# Designing a nanobody against a DUF2867 protein

The target is a DUF2867 domain-containing protein from Streptomycetaceae.

Target sequence: MVKQEQWDVEMSHSRTIQAPPALVWRSLFEVRGTDLPVAGAFLQIRDFPGRLAGRVPAAPRSRTLFERAEDSAFGILSKDEDRLVEMARIARFWEPVPTNGPVVADRAEFDAFRGPGFAKTLISFELTPLGVGTRVVTTTRVATTDSTARRRFLVYWYLIGRFAGVLRTAMLAAMERRALALASGAA

Starting nanobody, numbered sequentially along its chain: QVQLQESGGGLVQAGGSLRLSCAASGRTNSIFYMGWFRQAPGKEREFVAAINMFVGITNYADSVKGRFTISRDNAKNTVYLQMNSLKPEDTAVYYCAADLFSYRSGDYGYWGQGTQVTVSS

The predicted pose of the binder on its target:
């Protein structure tokens, strides 16, 4: 039996977008760093120590945010087109150049990982039809593998966590702009 | 940890049709693009077609637009290349590729072994 809820952090953001689920789904995978100039700048600053050391390659601003997440050791745990995608990253996020754990391929691998000193992050996007529009809920959940990792992660989260909320809200707004553009034929 | 299995190549007369298949197995949830490249004797490998496995959007090389159609079956993690109105210059080894990043680059992370397509005049 998979152990029930042991999340050290759980955060959700939502937005209702006046576009069909298929267009909202497409927009999720088409939002680019250039659509989020403030959030894109933050990601460049966060990654700078690793880029200076040659350990994190520079990502082109033209890449989609999802393509950039794939570069950062995220695994896709499941997808259900137009409804749900779950992705996960296992890492020591509190380090200036994060040490990545293994890339996980499904929820069972994610749940089973117990390597010491790591945070296990699960991010989901769920789309629900709502009248003529779509409700998008994105949820971030983090568990840690031991008490030391928990303390280090919570300090990191205290320093960075409010900005993570800003990033999520900005991403949902960019998804909305893209989905509405697709609906009007302007994309 | 992705394996690609191609099938469907062969010999065909000019103007004819072939359908190539590529089945992916292993860690397939992370495959964002799948596509086809080809290499004719003495030439560099070139892009033919790709499909986004999450959204289904397709891209084609100019030389095959209107003649080739790429499609997917997500339940089988399989992509197909329907090749119509074949010309002798389409003769090549066709390679299936799968990658996390870009559909046009030759930097796909996983490649099949290739299947020969020969178009006789």
């Amino acid at each position: 039996m998979v152990k029930q809820e042991q999340w050290d952090v759980e955060m959700s953001h939502s937005r209702t977008i006046q576009a069909p689920p298929a267009l909202v789904w497409r927009s999720l995978f088409e939002v680019r760093g250039t659509d989020l100039p403030v959030a894109g700048a933050f990601l460049q600053i966060r990654d700078f120590p690793g880029r200076l050391a040659g350990r994190v390659p520079a990502a082109p601003r033209s890449r989609t945010l999802f393509e950039r997440a794939e570069d950062s050791a995220f695994g896709i745990l499941s997808k259900d087109e137009d409804r749900l995608v779950e992705m996960a990253r296992i890492a020591r996020f509190w380090e200036p150049v994060p040490t990545n754990g293994p890339v996980v391929a499904d929820r069972a691998e994610f749940d089973a990982f117990r390597g010491p000193g790591f945070a296990k992050t699960l991010i989901s996007f769920e789309l629900t039809p709502l009248g003529v529009g779509t409700r998008v809920v994105t949820t971030t959940r983090v568990a840690t593998t031991d008490s030391t990792a928990r303390r280090r992660f919570l300090v990191y989260w205290y320093l960075i966590g409010r900005f993570a909320g800003v990033l999520r809200t900005a991403m949902l707004a960019a998804m909305e702009r893209r989905a509405l553009a697709l609906a009007s034929g302007a994309a | 940890q992705v394996q690609l299995q191609e099938s469907g190549g062969g010999l065909v007369q000019a103007g004819g049709s072939l359908r190539l298949s590529c089945a992916a197995s292993g860690r397939t949830n992370s495959i964002f693009y799948m596509g086809w490249f080809r290499q004719a004797p003495g030439k560099e490998r070139e892009f033919v077609a790709a499909i986004n496995m999450f959204v289904g959007i397709t891209n084609y090389a100019d030389s095959v637009k209107g003649r080739f159609t790429i499609s997917r079956d997500n339940a089988k993690n399989t992509v197909y290349l329907q090749m119509n109105s074949l010309k002798p210059e389409d003769t090549a080894v066709y390679y299936c590729a799968a990658d996390l990043f870009s559909y046009r680059s030759g930097d796909y992370g996983y490649w099949g072994q290739g299947t020969q397509v020969t178009v006789s005049s």

All structures and outcomes here are computed predictions, untested in the laboratory.

## The CDR2 and CDR1 loops

When introduced into the binder's CDR2, V55G is predicted to impair binding severely. In the parent, the best design so far, V55 rests against the target's R26 and F29. Glycine leaves no reliable pose, so there are no new contacts to inspect. Removing the side chain probably costs nonpolar contact and may loosen the loop. Valine stays.

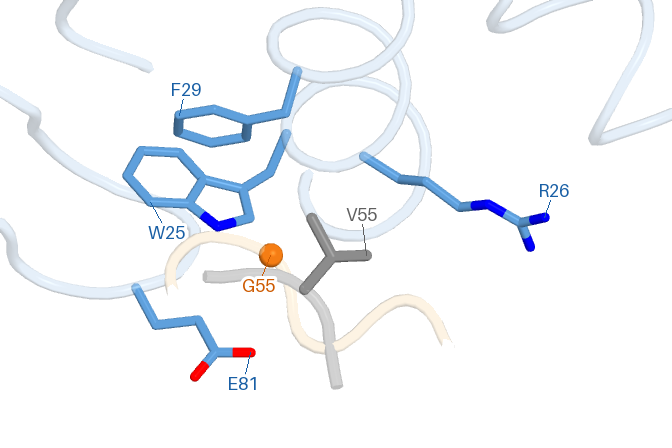
V55G near target W25, R26, F29 and E81, with the old side chain in gray, the new residue in orange and target residues in blue. In every panel, a dashed line is a polar contact in that particular model; the description keeps to bonds found in a majority of the models.

The R27Y change in CDR1 seems to hurt badly. The parent's R27 lies against target A105 and forms a salt bridge with target E109, whereas the new design cannot be placed with confidence. Tyrosine keeps the bulk but lacks the positive charge, which may explain the loss. It is discarded.

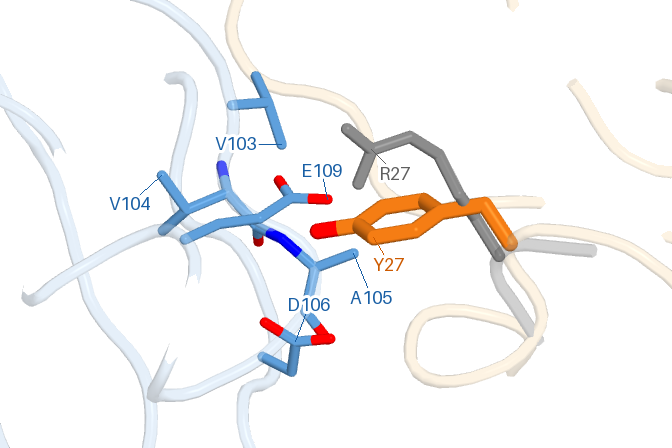
R27Y, overlaid on the parent's pose, near target V103, A105, D106 and E109.

## CDR3 and the target's acidic helix

Once S102R is made in CDR3, the modelled interaction is strengthened. Serine has no consistent contact, while arginine just grazes target E67. The binder shifts, and its F101 gains contact with target E70. A positive charge plausibly suits this acidic helix, though so light a touch hardly explains the gain. This design becomes the parent.

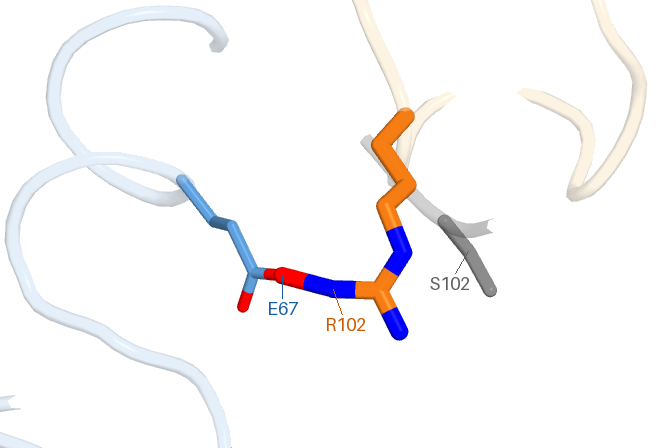
S102R beside target E67.

The S30D/V55K change greatly hurts predicted binding. In the parent, S30 touches target I76 and hydrogen-bonds to its backbone, while V55 meets target R26 and F29. The new design has no dependable pose and is dropped. Lysine may be unwelcome beside the target's positive R26, but the aspartate could also be responsible.

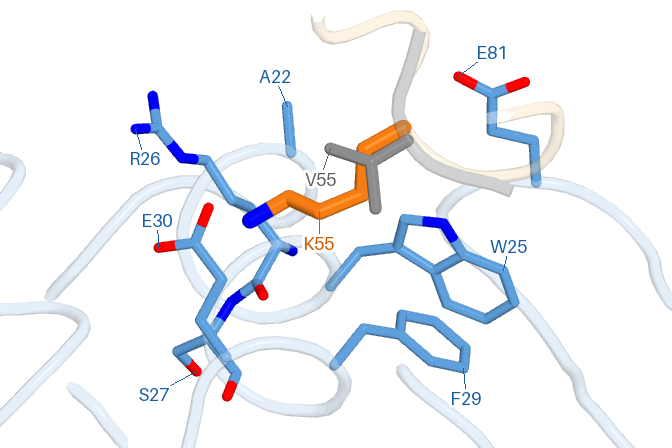
V55K, overlaid on the parent's pose, near target W25, R26, F29 and E30.

Introduced together, F32K/R102S/Y103S improve predicted binding. In CDR1, position 32 trades aromatic contact with target F29 and F66 for a salt bridge with target E70. Position 102 returns to serine, leaving target E67 and hydrogen-bonding through its backbone to E70. The binder's S103 brushes that same glutamate, where Y103 had no stable contact.

The pose shifts again. Binder F101 gains the target's F66, F74 and I76, while binder N29 and S30 lose hydrogen bonds to the target backbone at A105 and I76, respectively. Charge pairing and a more hydrophobic seat for F101 may outweigh those losses, although no substitution can take sole credit. All three carry forward.

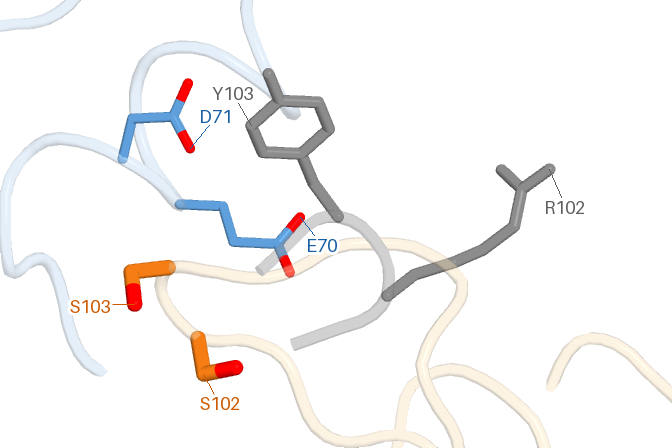
R102S and Y103S near target E70 and D71, with the old binder overlaid on the new pose.

## The hydrophobic patch under CDR2

The F54I change seems to do serious harm. The parent's F54 nestles among target F29, F66, I76 and K79, with its backbone hydrogen-bonded to target W25. Isoleucine gives no convincing pose and is rejected. Because it is also hydrophobic, the patch probably needs the reach or flat shape of a ring.

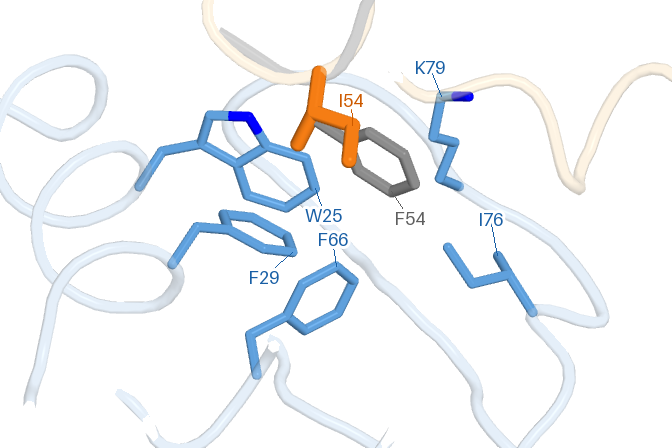
F54I among target W25, F29, F66, I76 and K79.

Once K32Y/F54S/R104Y is made, the computed interaction is severely undermined. The design gives up K32's salt bridge to target E70, R104's light touch on that residue and the ring at binder position 54. No reliable pose remains, and the parent stands. Losing the ring is a plausible cause given F54I, but removing positive charge may contribute.

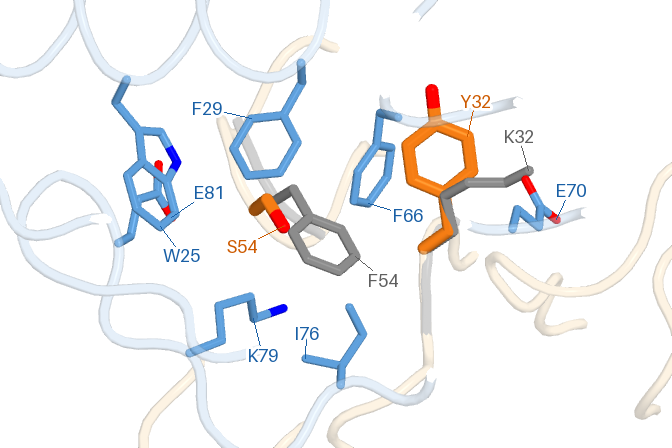
F54S and K32Y, overlaid on the parent's pose, near target F29, F66, E70, I76 and K79.

## Contacts across the three loops

The S102I/R104Y change sharply hurts expected binding. In the parent, both positions face target E70, S102 through a backbone hydrogen bond and R104 only marginally. The design lacks a trustworthy pose and is set aside. Bulky, uncharged residues may suit this acidic spot poorly, though neither substitution is tested alone.

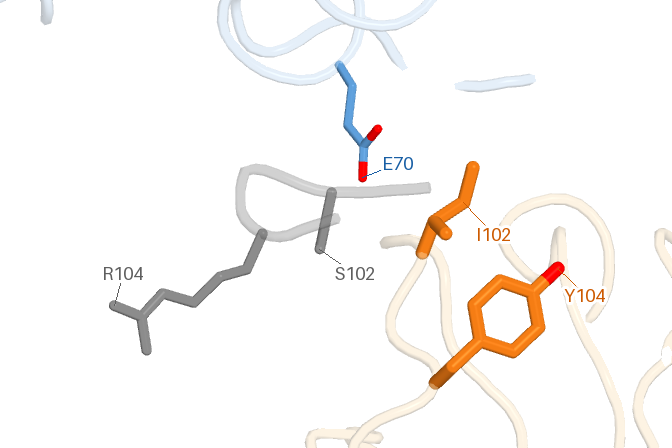
S102I and R104Y, overlaid on the parent's pose, beside target E70.

When introduced into the parent, R27I/N29L/F101R is predicted to weaken binding greatly. Isoleucine cannot keep R27's salt bridge to target E109, and leucine lacks the amide with which N29 bonds to the backbone of target L77. Arginine brings charge to where F101 sits among target F66, A69, E70, F74 and I76. Any of these mismatches could explain why no clear pose emerges, and none is kept.

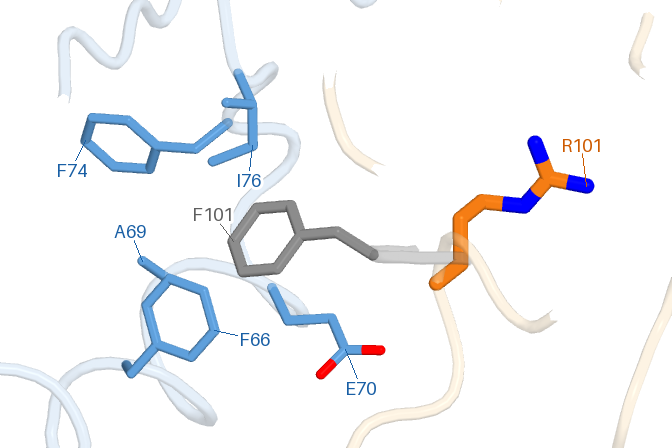
F101R, overlaid on the parent's pose, among target F66, A69, E70, F74 and I76.

The K32R/F54E change appears very damaging. Arginine could in principle preserve K32's pairing with target E70, but glutamate puts a negative charge where F54 meets target F29, F66 and I76. That makes F54E the likelier culprit, although the design has no credible pose to check. The parent is retained.

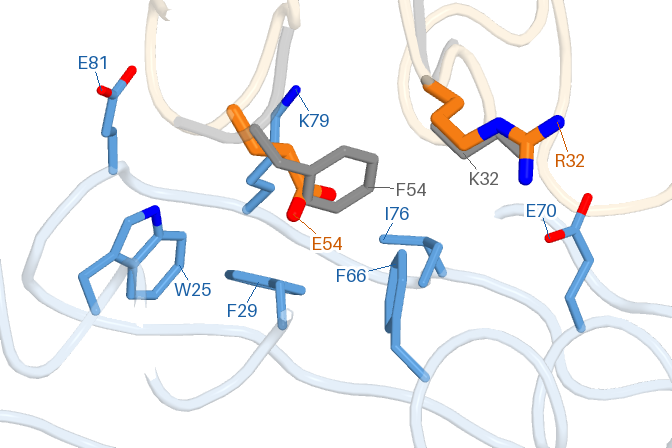
F54E and K32R, overlaid on the parent's pose, near target F29, F66, E70 and I76.

With R27K/G56N/S102K in place, the modelled interaction is much weaker. The parent's R27 pairs with target E109, its G56 skims target E81, and its S102 backbone bonds to target E70. These contacts do not readily explain why the pose becomes uncertain: lysine retains the charge at 27, and a positive residue at 102 helped an earlier parent. The design is dropped.

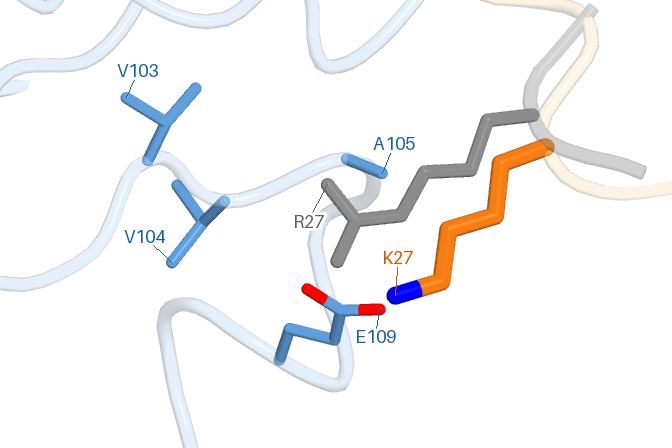
R27K, overlaid on the parent's pose, near target V103, V104, A105 and E109.

## The CDR2 tip and the surrounding polar contacts

The F54Y/G56W change helps predicted binding. Y54 keeps the backbone hydrogen bond to target W25 and still lies against target F29, I76 and K79, though no longer F66. W56, despite its size, only skims target E81, as glycine did.

Elsewhere, binder K32 switches its salt bridge from target E70 to E67, binder S30 gains a hydrogen bond to E70, and binder N29 gains one to the backbone of target I76. The binder's R27 loses its salt bridge to target E109, and its N74 loses a hydrogen bond to target E81. Keeping a ring at 54 probably preserves the fit, but the local contacts do not show which substitution brings the gain. This design becomes the parent.

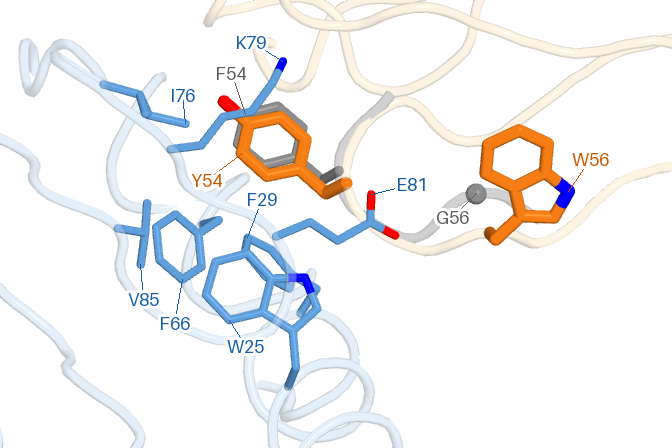
F54Y and G56W near target W25, F29, F66, I76, K79 and E81.

Introducing T28L/K32L strongly impairs computed binding. Binder T28 has no persistent target contact, while K32 pairs with target E67, which leucine cannot do. Losing that salt bridge is the more obvious explanation for the lack of a firm pose, though an effect of T28L on the loop is possible. Neither is kept.

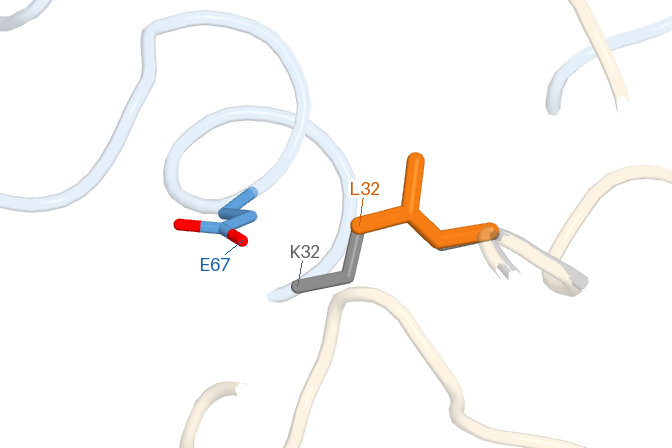
K32L, overlaid on the parent's pose, beside target E67.

The T28P/S103L change seems to hurt a great deal. In this parent, S103 hydrogen-bonds to target R63 and D71, and its backbone also bonds to D71. Leucine removes the hydroxyl and adds bulk at this polar site, while proline may distort CDR1 even though T28 makes no steady contact. The design cannot be reliably placed and is discarded.

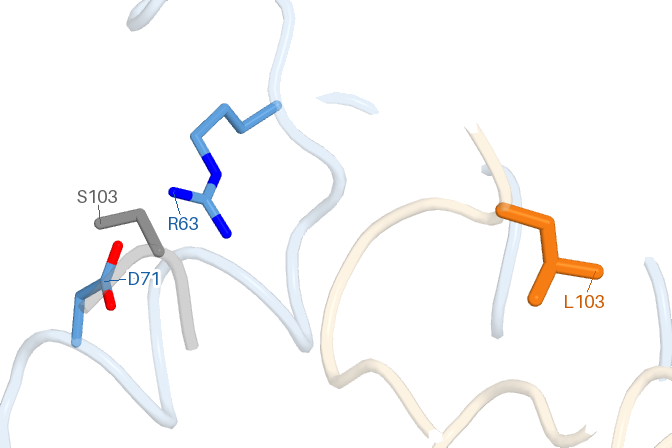
S103L, overlaid on the parent's pose, near target R63 and D71.

Once R27F/S30R/V55M is made, the predicted interaction is badly undermined. The parent's R27 hydrogen-bonds to the backbone of target V103 and touches A105, its S30 bonds to target E70, and its V55 leans on target R26. Phenylalanine cannot supply arginine's hydrogen bond, and the longer side chains at 30 and 55 may crowd the interface. No convincing pose results, so the parent stays.

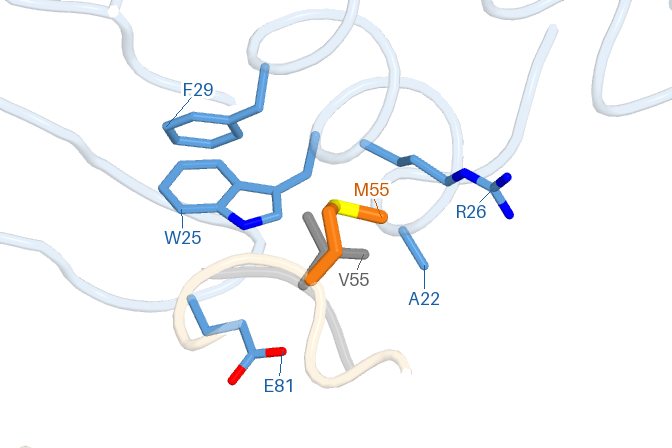
V55M, overlaid on the parent's pose, near target W25, R26, F29 and E81.

## The whole interface

The best design carries F32K/F54Y/G56W/Y103S and is predicted to bind far better than the starting nanobody, with a confidently modelled interface.

Final sequence: QVQLQESGGGLVQAGGSLRLSCAASGRTNSIKYMGWFRQAPGKEREFVAAINMYVWITNYADSVKGRFTISRDNAKNTVYLQMNSLKPEDTAVYYCAADLFSSRSGDYGYWGQGTQVTVSS

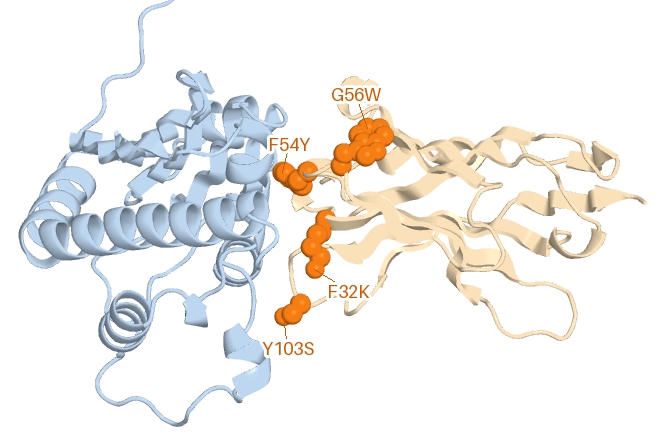
The final complex, with the target in pale blue, the binder in pale orange and the side chains that differ from the start as orange spheres.

The predictions favor aromatic residues against the target's hydrophobic surface. Binder position 54 suits phenylalanine or tyrosine against target F29, I76 and K79, and even isoleucine is a poor replacement. Binder F101 covers target F66 and I76, although its importance is never tested alone. Nearby, binder V55 and I57 supply nonpolar contact with target R26, and position 56 has room for tryptophan alongside Y54.

Around that core, the models favor polar partners for the target's acidic residues and exposed backbone. That means lysine at binder position 32 for target E67, and small hydrogen-bonding serines at 30 for target E70 and at 102 and 103 for target D71. The binder's framework R72 pairs with target E81, while its R27 and N29 bond to the target backbone.

The clearest things to avoid are losing the ring at binder position 54, removing the side chain at 55 and putting tyrosine at 27. Designs with several substitutions also argue, less directly, against charge at 54, 55 or 101 and against bulky hydrophobic residues in place of the binder's K32, S102 or S103.